# Tuning an antibody Fv against 7,8-dihydroneopterin aldolase

The target is bacterial 7,8-dihydroneopterin aldolase: MSRVVLEGLEFHARHGVFESEAALGARFVVDAELHWAFAGIADDLAAAVNYAAVYASIREEVTGERHLLIEVLADRIARRLLREHGRLEAVTVRVHKPFAPLPGVFRDVYAELTLRAGE

The starting antibody Fv is: VH: QVQLVQSGAEVKKPGASVKVSCKASGYTFTKNPINWMRQAPGQGLEWMGWIYPSYGVSKYADKFQGRVTFTLDTSISTAYMELSRLRSDDTAVYYCAREGDRIVILYYWGQGTLVTVSS VL: DVVMTQSPLSLPVTLGQPASISCRSSQSVLSFAGVSRLHWYLQKPGQSPQLLIYKASNRLSGVPDRFSGSGSGTDFTLKISRVEAEDVGVYYCMQDLKSPATFGQGTKLEIK

Backbone model:
């Protein structure tokens, strides 16, 4: 199944369970994999998923309502993309917290979710 | 076929609590959030919040924050809504509902549970 | 919260005649994808709400083609080209773009 990927979308937001996250916010990174069957190049470019609209919807979800778990944020993003883009057969969303307030050294913390249309 | 079956009608006095059950069948219970709505007599529908069975996380509408609690028993595919410190204006039919699989919008509804609060 | 305002609240209609229900939102419910997240439900007497029209104009499979939805942004209309006895009930518009999801106050359709 073919896909288009929006990778490394960065936002400032207040998700998480800690008071410091609610008060100060943190950097979040989102990846979205948009799965649909591509029409051939010569067929109909208007049939493609609009990446600019996808980006805007992701931005609105991330910068809007606060969520305690990034798993929930990922789920809300994925459901919204399926709801608004009927061509999608599946969507994979990753929400990253590279600066999660954990007592340790690490590169990244993220949640990944795949939702398929009609499953 | 997806079904949501709710517990029977209840009569309560002001100050009491009520717990309404919503038993799900015909799908993997943990795959979809359960939404709760209510409808006062002769009134429109009011969203109360949702719970994600896969994550055990709830979101409550501001109006109900502090009085409503959503819980789960995943072993019997059942969601619960408990409303405390009942008032006469909490008299309503309470519904659980879930989004559709292809159309990701509230689609499957329980039959409703009438809760009557009277002295 | 986004306030959804329906008119009329009571709609008596003669069988076979058209009906029209208006829904106005206090804020735009148009997403960046160009999709108005405005949906129409019918609650028949003694039943739970059932989805009729989603995203302003998309008729759910199994819903008769005499039902149609139109509008964008803040102003929406549900039309029934020829009312039948089975269409009796309360019609609600609902938006789910902004949290919390909100419903209109309902339009009761009756046969006169």
């Amino acid at each position: 199944m073919s896909r288009v990927v929006l990778e490394g979308l960065e936002f400032h937001a207040r998700h998480g369970v800690f008071e410091s996250e609610a008060a100060l916010g943190a950097r979040f990174v989102v990846d979205a994999e948009l799965h649909w069957a591509f029409a051939g190049i010569a067929d109909d470019l208007a049939a493609a998923v609009n990446y600019a609209a996808v980006y805007a919807s992701i931005r609105e979800e991330v910068t809007g309502e606060r969520h305690l778990l990034i798993e929930v944020l990922a789920d809300r993003i994925a459901r919204r993309l399926l709801r608004e883009h009927g061509r999608l057969e599946a969507v994979t969303v990753r929400v990253h917290k590279p600066f999660a307030p954990l007592p340790g050294v690490f590169r990244d913390v993220y949640a990944e979710l795949t939702l398929r249309a009609g499953e | 076929q997806v079904q949501l079956v709710q517990s029977g009608a209840e009569v309560k006095k002001p100050g009491a609590s009520v717990k309404v059950s919503c038993k799900a069948s015909g799908y993997t219970f943990t795959k979809n959030p359960i939404n709760w709505m209510r409808q006062a007599p002769g009134q429109g529908l009011e969203w109360m919040g949702w719970i994600y069975p896969s994550y055990g996380v709830s979101k409550y509408a501001d109006k109900f924050q502090g009085r409503v609690t959503f819980t789960l028993d995943t072993s019997i595919s059942t969601a619960y809504m408990e409303l405390s410190r009942l008032r006469s204006d909490d008299t309503a039919v309470y519904y659980c509902a879930r989004e559709g699989d292809r159309i990701v919008i509230l689609y499957y509804w329980g039959q409703g549970t009438l809760v009557t609060v009277s002295s | 919260d986004v306030v959804m305002t329906q008119s009329p609240l009571s709609l008596p209609v003669t069988l076979g005649q058209p009906a029209s229900i208006s829904c106005r939102s206090s804020q735009s419910v148009l997403s960046f994808a160009g999709v108005s997240r405005l949906h129409w439900y019918l609650q028949k007497p003694g039943q739970s709400p059932q989805l009729l029209i989603y995203k302003a104009s998309n008729r759910l499979s199994g819903v008769p083609d005499r039902f149609s939805g139109s509008g964008s942004g803040t102003d929406f209309t549900l039309k029934i080209s020829r009312v039948e006895a089975e269409d009796v009930g309360v019609y609600y518009c609902m938006q789910d773009l902004k949290s919390p999801a909100t419903f209109g106050q309902g339009t009761k359709l009756e046969i006169k």

HC and LC mark the binder's heavy and light chains, and residues without either label belong to the target. Numbering is sequential along each chain.

The site centres on a helix carrying D75, R76, R79, R83 and E84. HC E99 forms salt bridges with R79 and R83, while HC Y52 hydrogen-bonds to D75 and R76. To either side, CDR-H3 reaches the target's tail at G118, and the light chain meets a helix at A56 and E60.

All structures and binding outcomes here are computed predictions, with no measurements behind them.

## 1. HC P33S

Problem: Is HC P33S bad news for binding?

Solution: Yes, it is predicted to be very bad news. This CDR-H1 proline only grazes R76 and R79, yet the serine candidate has no reliable bound model. The rigid ring may matter for the loop's shape. The starting design remains the parent sequence.

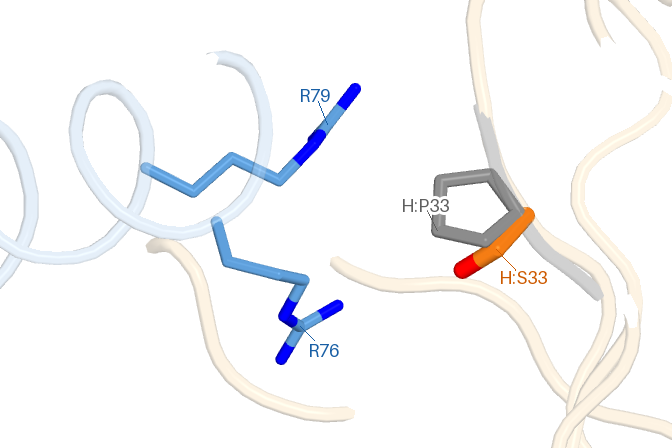
HC P33S is overlaid on the parent's pose near R76 and R79, with the old side chain gray, the new one orange and target residues blue. The close-ups each come from a single predicted structure, whose polar contacts are dashed; some don't hold up in repeat predictions, and the text doesn't count them.

## 2. LC D96I

Problem: With LC D96I, does the binder become less sticky?

Solution: Yes, far less sticky in the prediction, so the change is dropped. The CDR-L3 aspartate makes marginal contact with R83, and isoleucine leaves the binding arrangement uncertain. A negative charge plausibly suits this arginine-rich surface better than a hydrocarbon does.

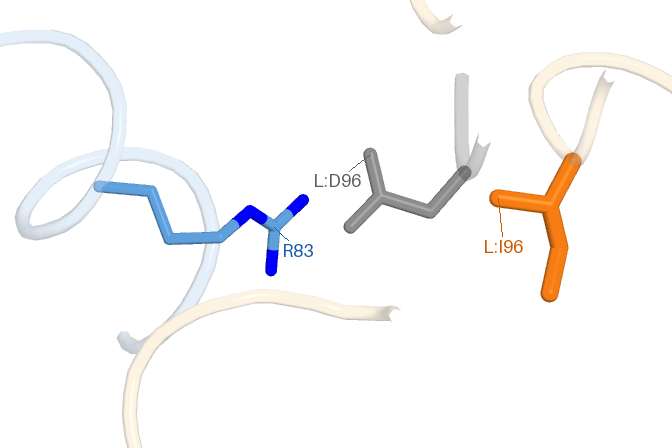
LC D96I is shown beside R83.

## 3. LC A33S

Problem: Is binding gained or reduced with LC A33S?

Solution: Predicted binding is sharply reduced, and alanine stays. This CDR-L1 residue brushes A53, E84 and H85, whereas the serine candidate cannot be placed with confidence. An unpartnered hydroxyl could be costly, but such light contacts do not explain so large a loss.

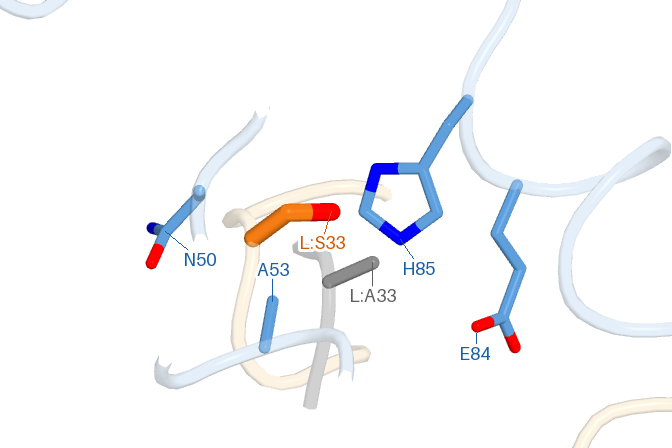
LC A33S is shown among N50, A53, E84 and H85.

## 4. LC S31K

Problem: Does LC S31K make this binder stickier?

Solution: No, it is computed to be much less sticky. The CDR-L1 serine just reaches E84. Lysine might seem a natural partner for that glutamate, but no convincing complex emerges, perhaps because the long side chain lacks room or approaches positively charged R80. Serine is kept.

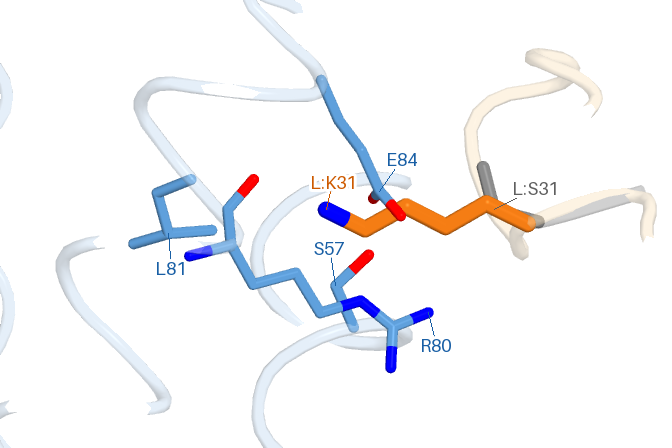
LC S31K is overlaid on the parent's pose near S57, R80, L81 and E84.

## 5. LC K98Y

Problem: Is LC K98Y favourable or unfavourable for binding?

Solution: Unfavourable, by prediction, so lysine stays. In CDR-L3 it forms a salt bridge with E60, which neutral tyrosine cannot reproduce. Leaving E60 without that partner may be the cost, though the candidate's structure is too uncertain to confirm it.

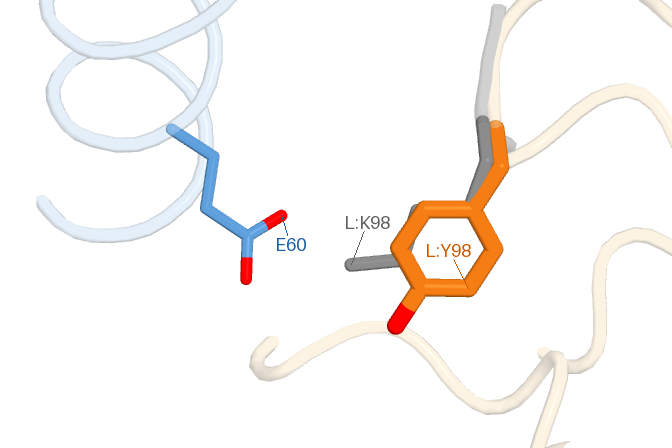
LC K98Y is shown beside E60.

## 6. HC P33V

Problem: May I ask whether HC P33V is bad news for binding?

Solution: Yes, predicted binding falls steeply, and proline is retained. Its faint contact with R76 and R79 gives way to an unresolved interface. Since polar serine and nonpolar valine both fare poorly, proline's geometry probably counts for more than its hydrophobicity.

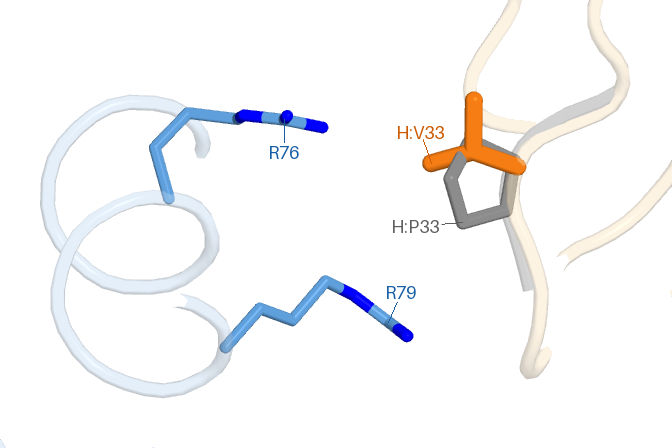
HC P33V is overlaid on the parent's pose near R76 and R79.

## 7. HC Y55I

Problem: Does HC Y55I leave the binder less sticky?

Solution: Yes, it is expected to be far less sticky. The CDR-H2 tyrosine rests against E71 and V72 and hydrogen-bonds to D75. Isoleucine yields no trustworthy complex. It removes the hydroxyl and also branches close to the backbone, a shape that may fit this loop poorly. The parent sequence stands.

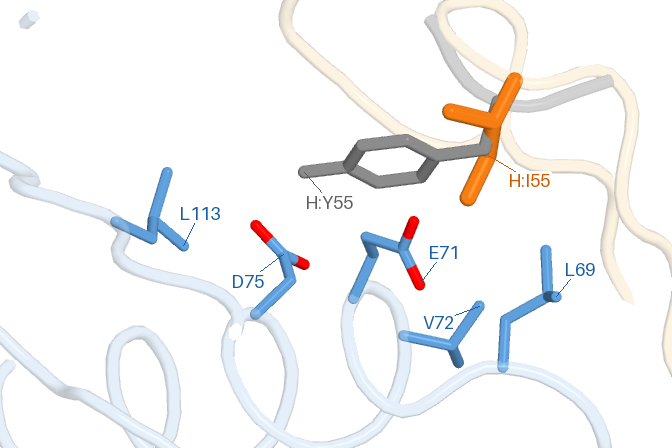
HC Y55I is shown with L69, E71, V72, D75 and L113.

## 8. HC V104F

Problem: Is binding gained or reduced with HC V104F?

Solution: Gained, according to the prediction. The CDR-H3 valine lies against R79 and R83. Phenylalanine keeps those contacts and the backbone hydrogen bond to R83 while extending to L82 and A117, so the larger ring probably covers nonpolar surface that valine cannot reach. Elsewhere, HC P33 settles against R79 and LC A33 against H85. This candidate becomes the parent sequence.

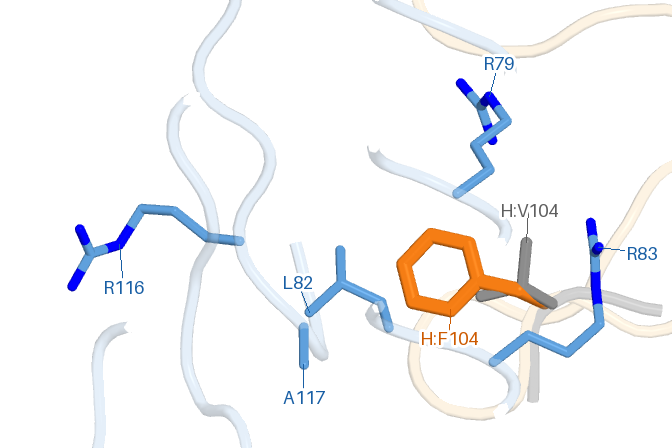
HC V104F is shown with R79, L82, R83, R116 and A117.

## 9. HC N32Y

Problem: Does HC N32Y make the binder stickier?

Solution: No, it is modelled as far less sticky, so asparagine stays. This CDR-H1 residue hydrogen-bonds to R79, whereas tyrosine bonds to the backbone of E119. HC K31 gains packing against E119 and LC S99 a hydrogen bond to E65, but these outlying contacts apparently cannot replace the bond to a central arginine.

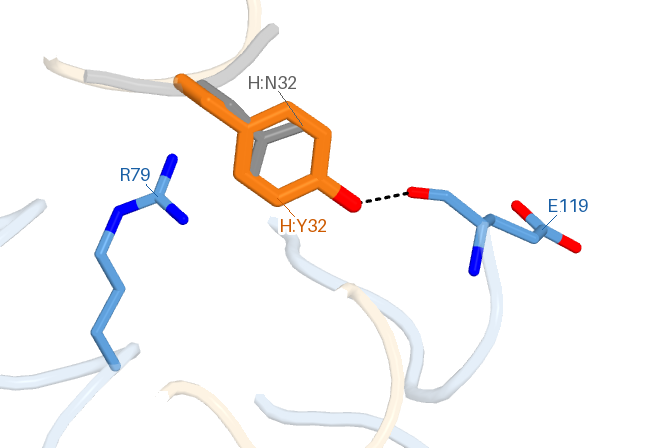
HC N32Y is shown with R79 and E119.

## 10. LC F32A

Problem: Is LC F32A favourable or unfavourable?

Solution: Favourable for predicted binding. The CDR-L1 phenylalanine leans on A53, A56 and E60. Alanine still touches A56 and E60 and adds a backbone hydrogen bond to E60, suggesting that less bulk lets the loop sit closer.

LC S31 now hydrogen-bonds to E84, and LC A33 trades H85 for A53. The salt bridge from LC K98 to E60 is lost, perhaps offset by the new bonds. The change joins HC V104F in the parent sequence.

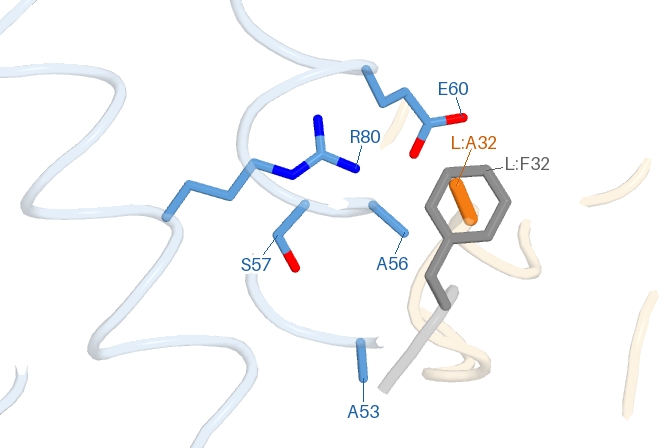
LC F32A is shown with A53, A56, S57, E60 and R80.

## 11. LC K55R

Problem: Is LC K55R bad news for the binder?

Solution: Yes, computed binding is much worse, and lysine is kept. Both residues hydrogen-bond from CDR-L2 to the backbone of R83, and the candidate even adds contact between HC R102 and G118. The contacts do not explain this loss.

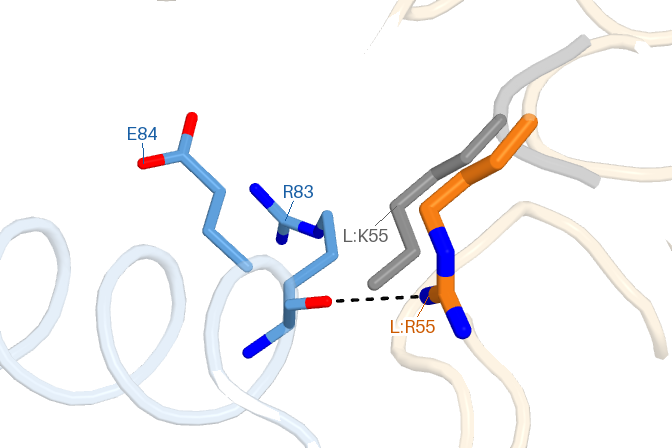
LC K55R is shown beside R83 and E84.

## 12. LC R37L

Problem: With LC R37L, does the binder become less sticky?

Solution: No, it is predicted to be about equally sticky. The CDR-L1 arginine lies against R83 and E84 and forms a salt bridge with E84, but sits near the like charges of R80 and R83. Leucine touches only R83. LC D96 gains a salt bridge with R83, while HC F104 loses contact with L115 and LC A33 with A53. Relieved repulsion and the new bridge may balance the losses. The parent sequence keeps arginine.

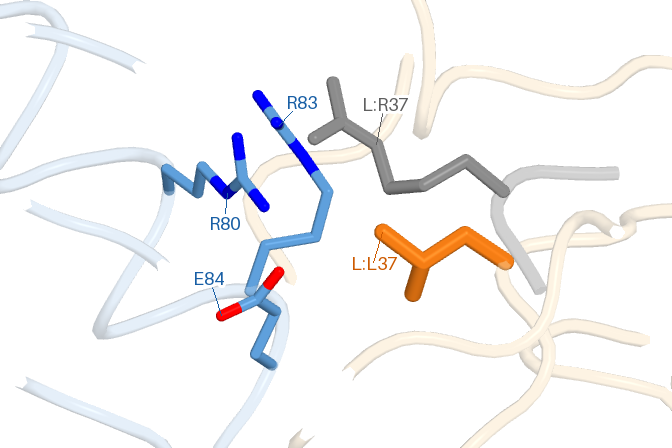
LC R37L is shown with R80, R83 and E84.

## 13. HC D101T

Problem: Is binding gained or reduced with HC D101T?

Solution: Neither; predicted binding is about unchanged. Either residue rests on G118 and makes a backbone-to-backbone hydrogen bond with it, and threonine also brings HC R102 against G118. This CDR-H3 contact seems to depend mainly on the backbone. Aspartate is retained.

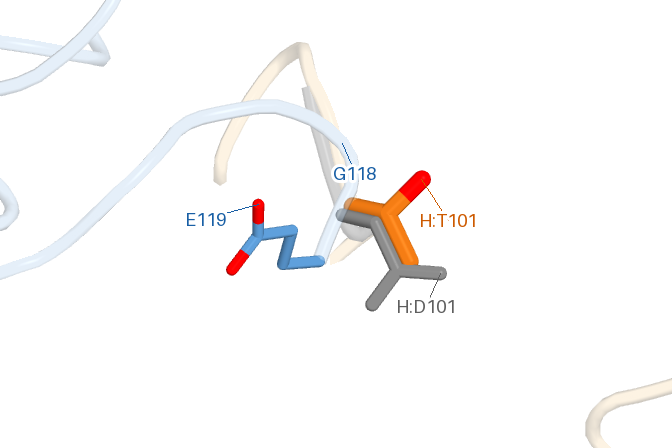
HC D101T is shown beside G118 and E119.

## 14. HC Y55L

Problem: Does HC Y55L make this binder stickier?

Solution: No, it is modelled as about equally sticky, and tyrosine stays. Tyrosine covers E71, V72 and D75 and hydrogen-bonds to D75, while leucine touches only E71. HC W50 picks up V72, and HC V57 loses L69. The hydrogen bond therefore looks dispensable here. Leucine may fit better than isoleucine because it branches farther from the backbone, but their different parent sequences cloud that comparison.

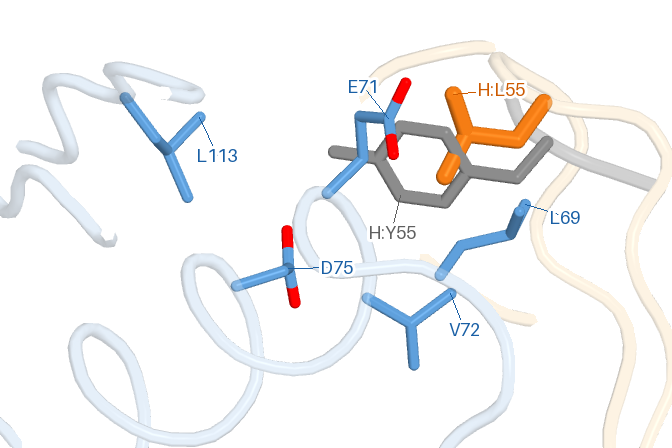
HC Y55L is shown with L69, E71, V72, D75 and L113.

## What does this target want from a binder?

The best design carries HC V104F and LC F32A, and its predicted binding is far better than the start's, with a confidently modelled interface: VH: QVQLVQSGAEVKKPGASVKVSCKASGYTFTKNPINWMRQAPGQGLEWMGWIYPSYGVSKYADKFQGRVTFTLDTSISTAYMELSRLRSDDTAVYYCAREGDRIFILYYWGQGTLVTVSS VL: DVVMTQSPLSLPVTLGQPASISCRSSQSVLSAAGVSRLHWYLQKPGQSPQLLIYKASNRLSGVPDRFSGSGSGTDFTLKISRVEAEDVGVYYCMQDLKSPATFGQGTKLEIK

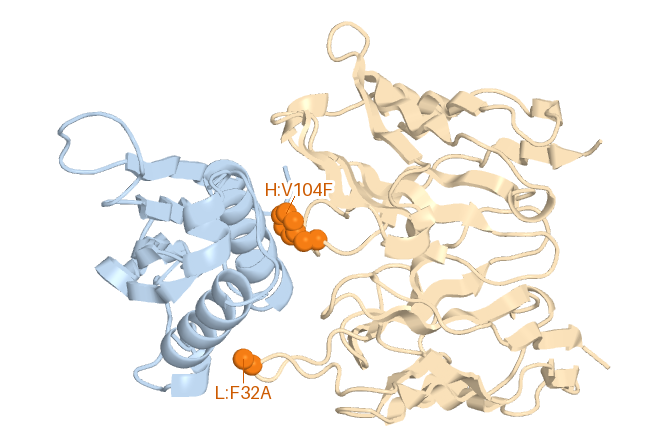
The final complex shows the target in pale blue, the binder in pale orange and the changed side chains as orange spheres.

The predictions favour surrounding R79 and R83 with complementary groups: an acid at HC E99, a compact hydrogen-bonding residue at HC N32, lysine at LC K55, and an aromatic ring at HC F104 that reaches L82, L115 and A117. HC Y52 holds D75 and R76, although neither it nor HC E99 is varied here.

They also favour small residues at LC S31, LC A32 and LC A33, proline at HC P33 and aspartate at LC D96. There is some latitude, since LC R37L, HC D101T and HC Y55L each look neutral.

The predictions argue against adding bulk or polarity to that small CDR-L1 stretch, replacing HC P33, or making LC D96 hydrophobic. They also disfavour tyrosine at HC N32 and, in the starting design, tyrosine at LC K98 and isoleucine at HC Y55. Even a change that preserves charge can be costly, as LC K55R suggests.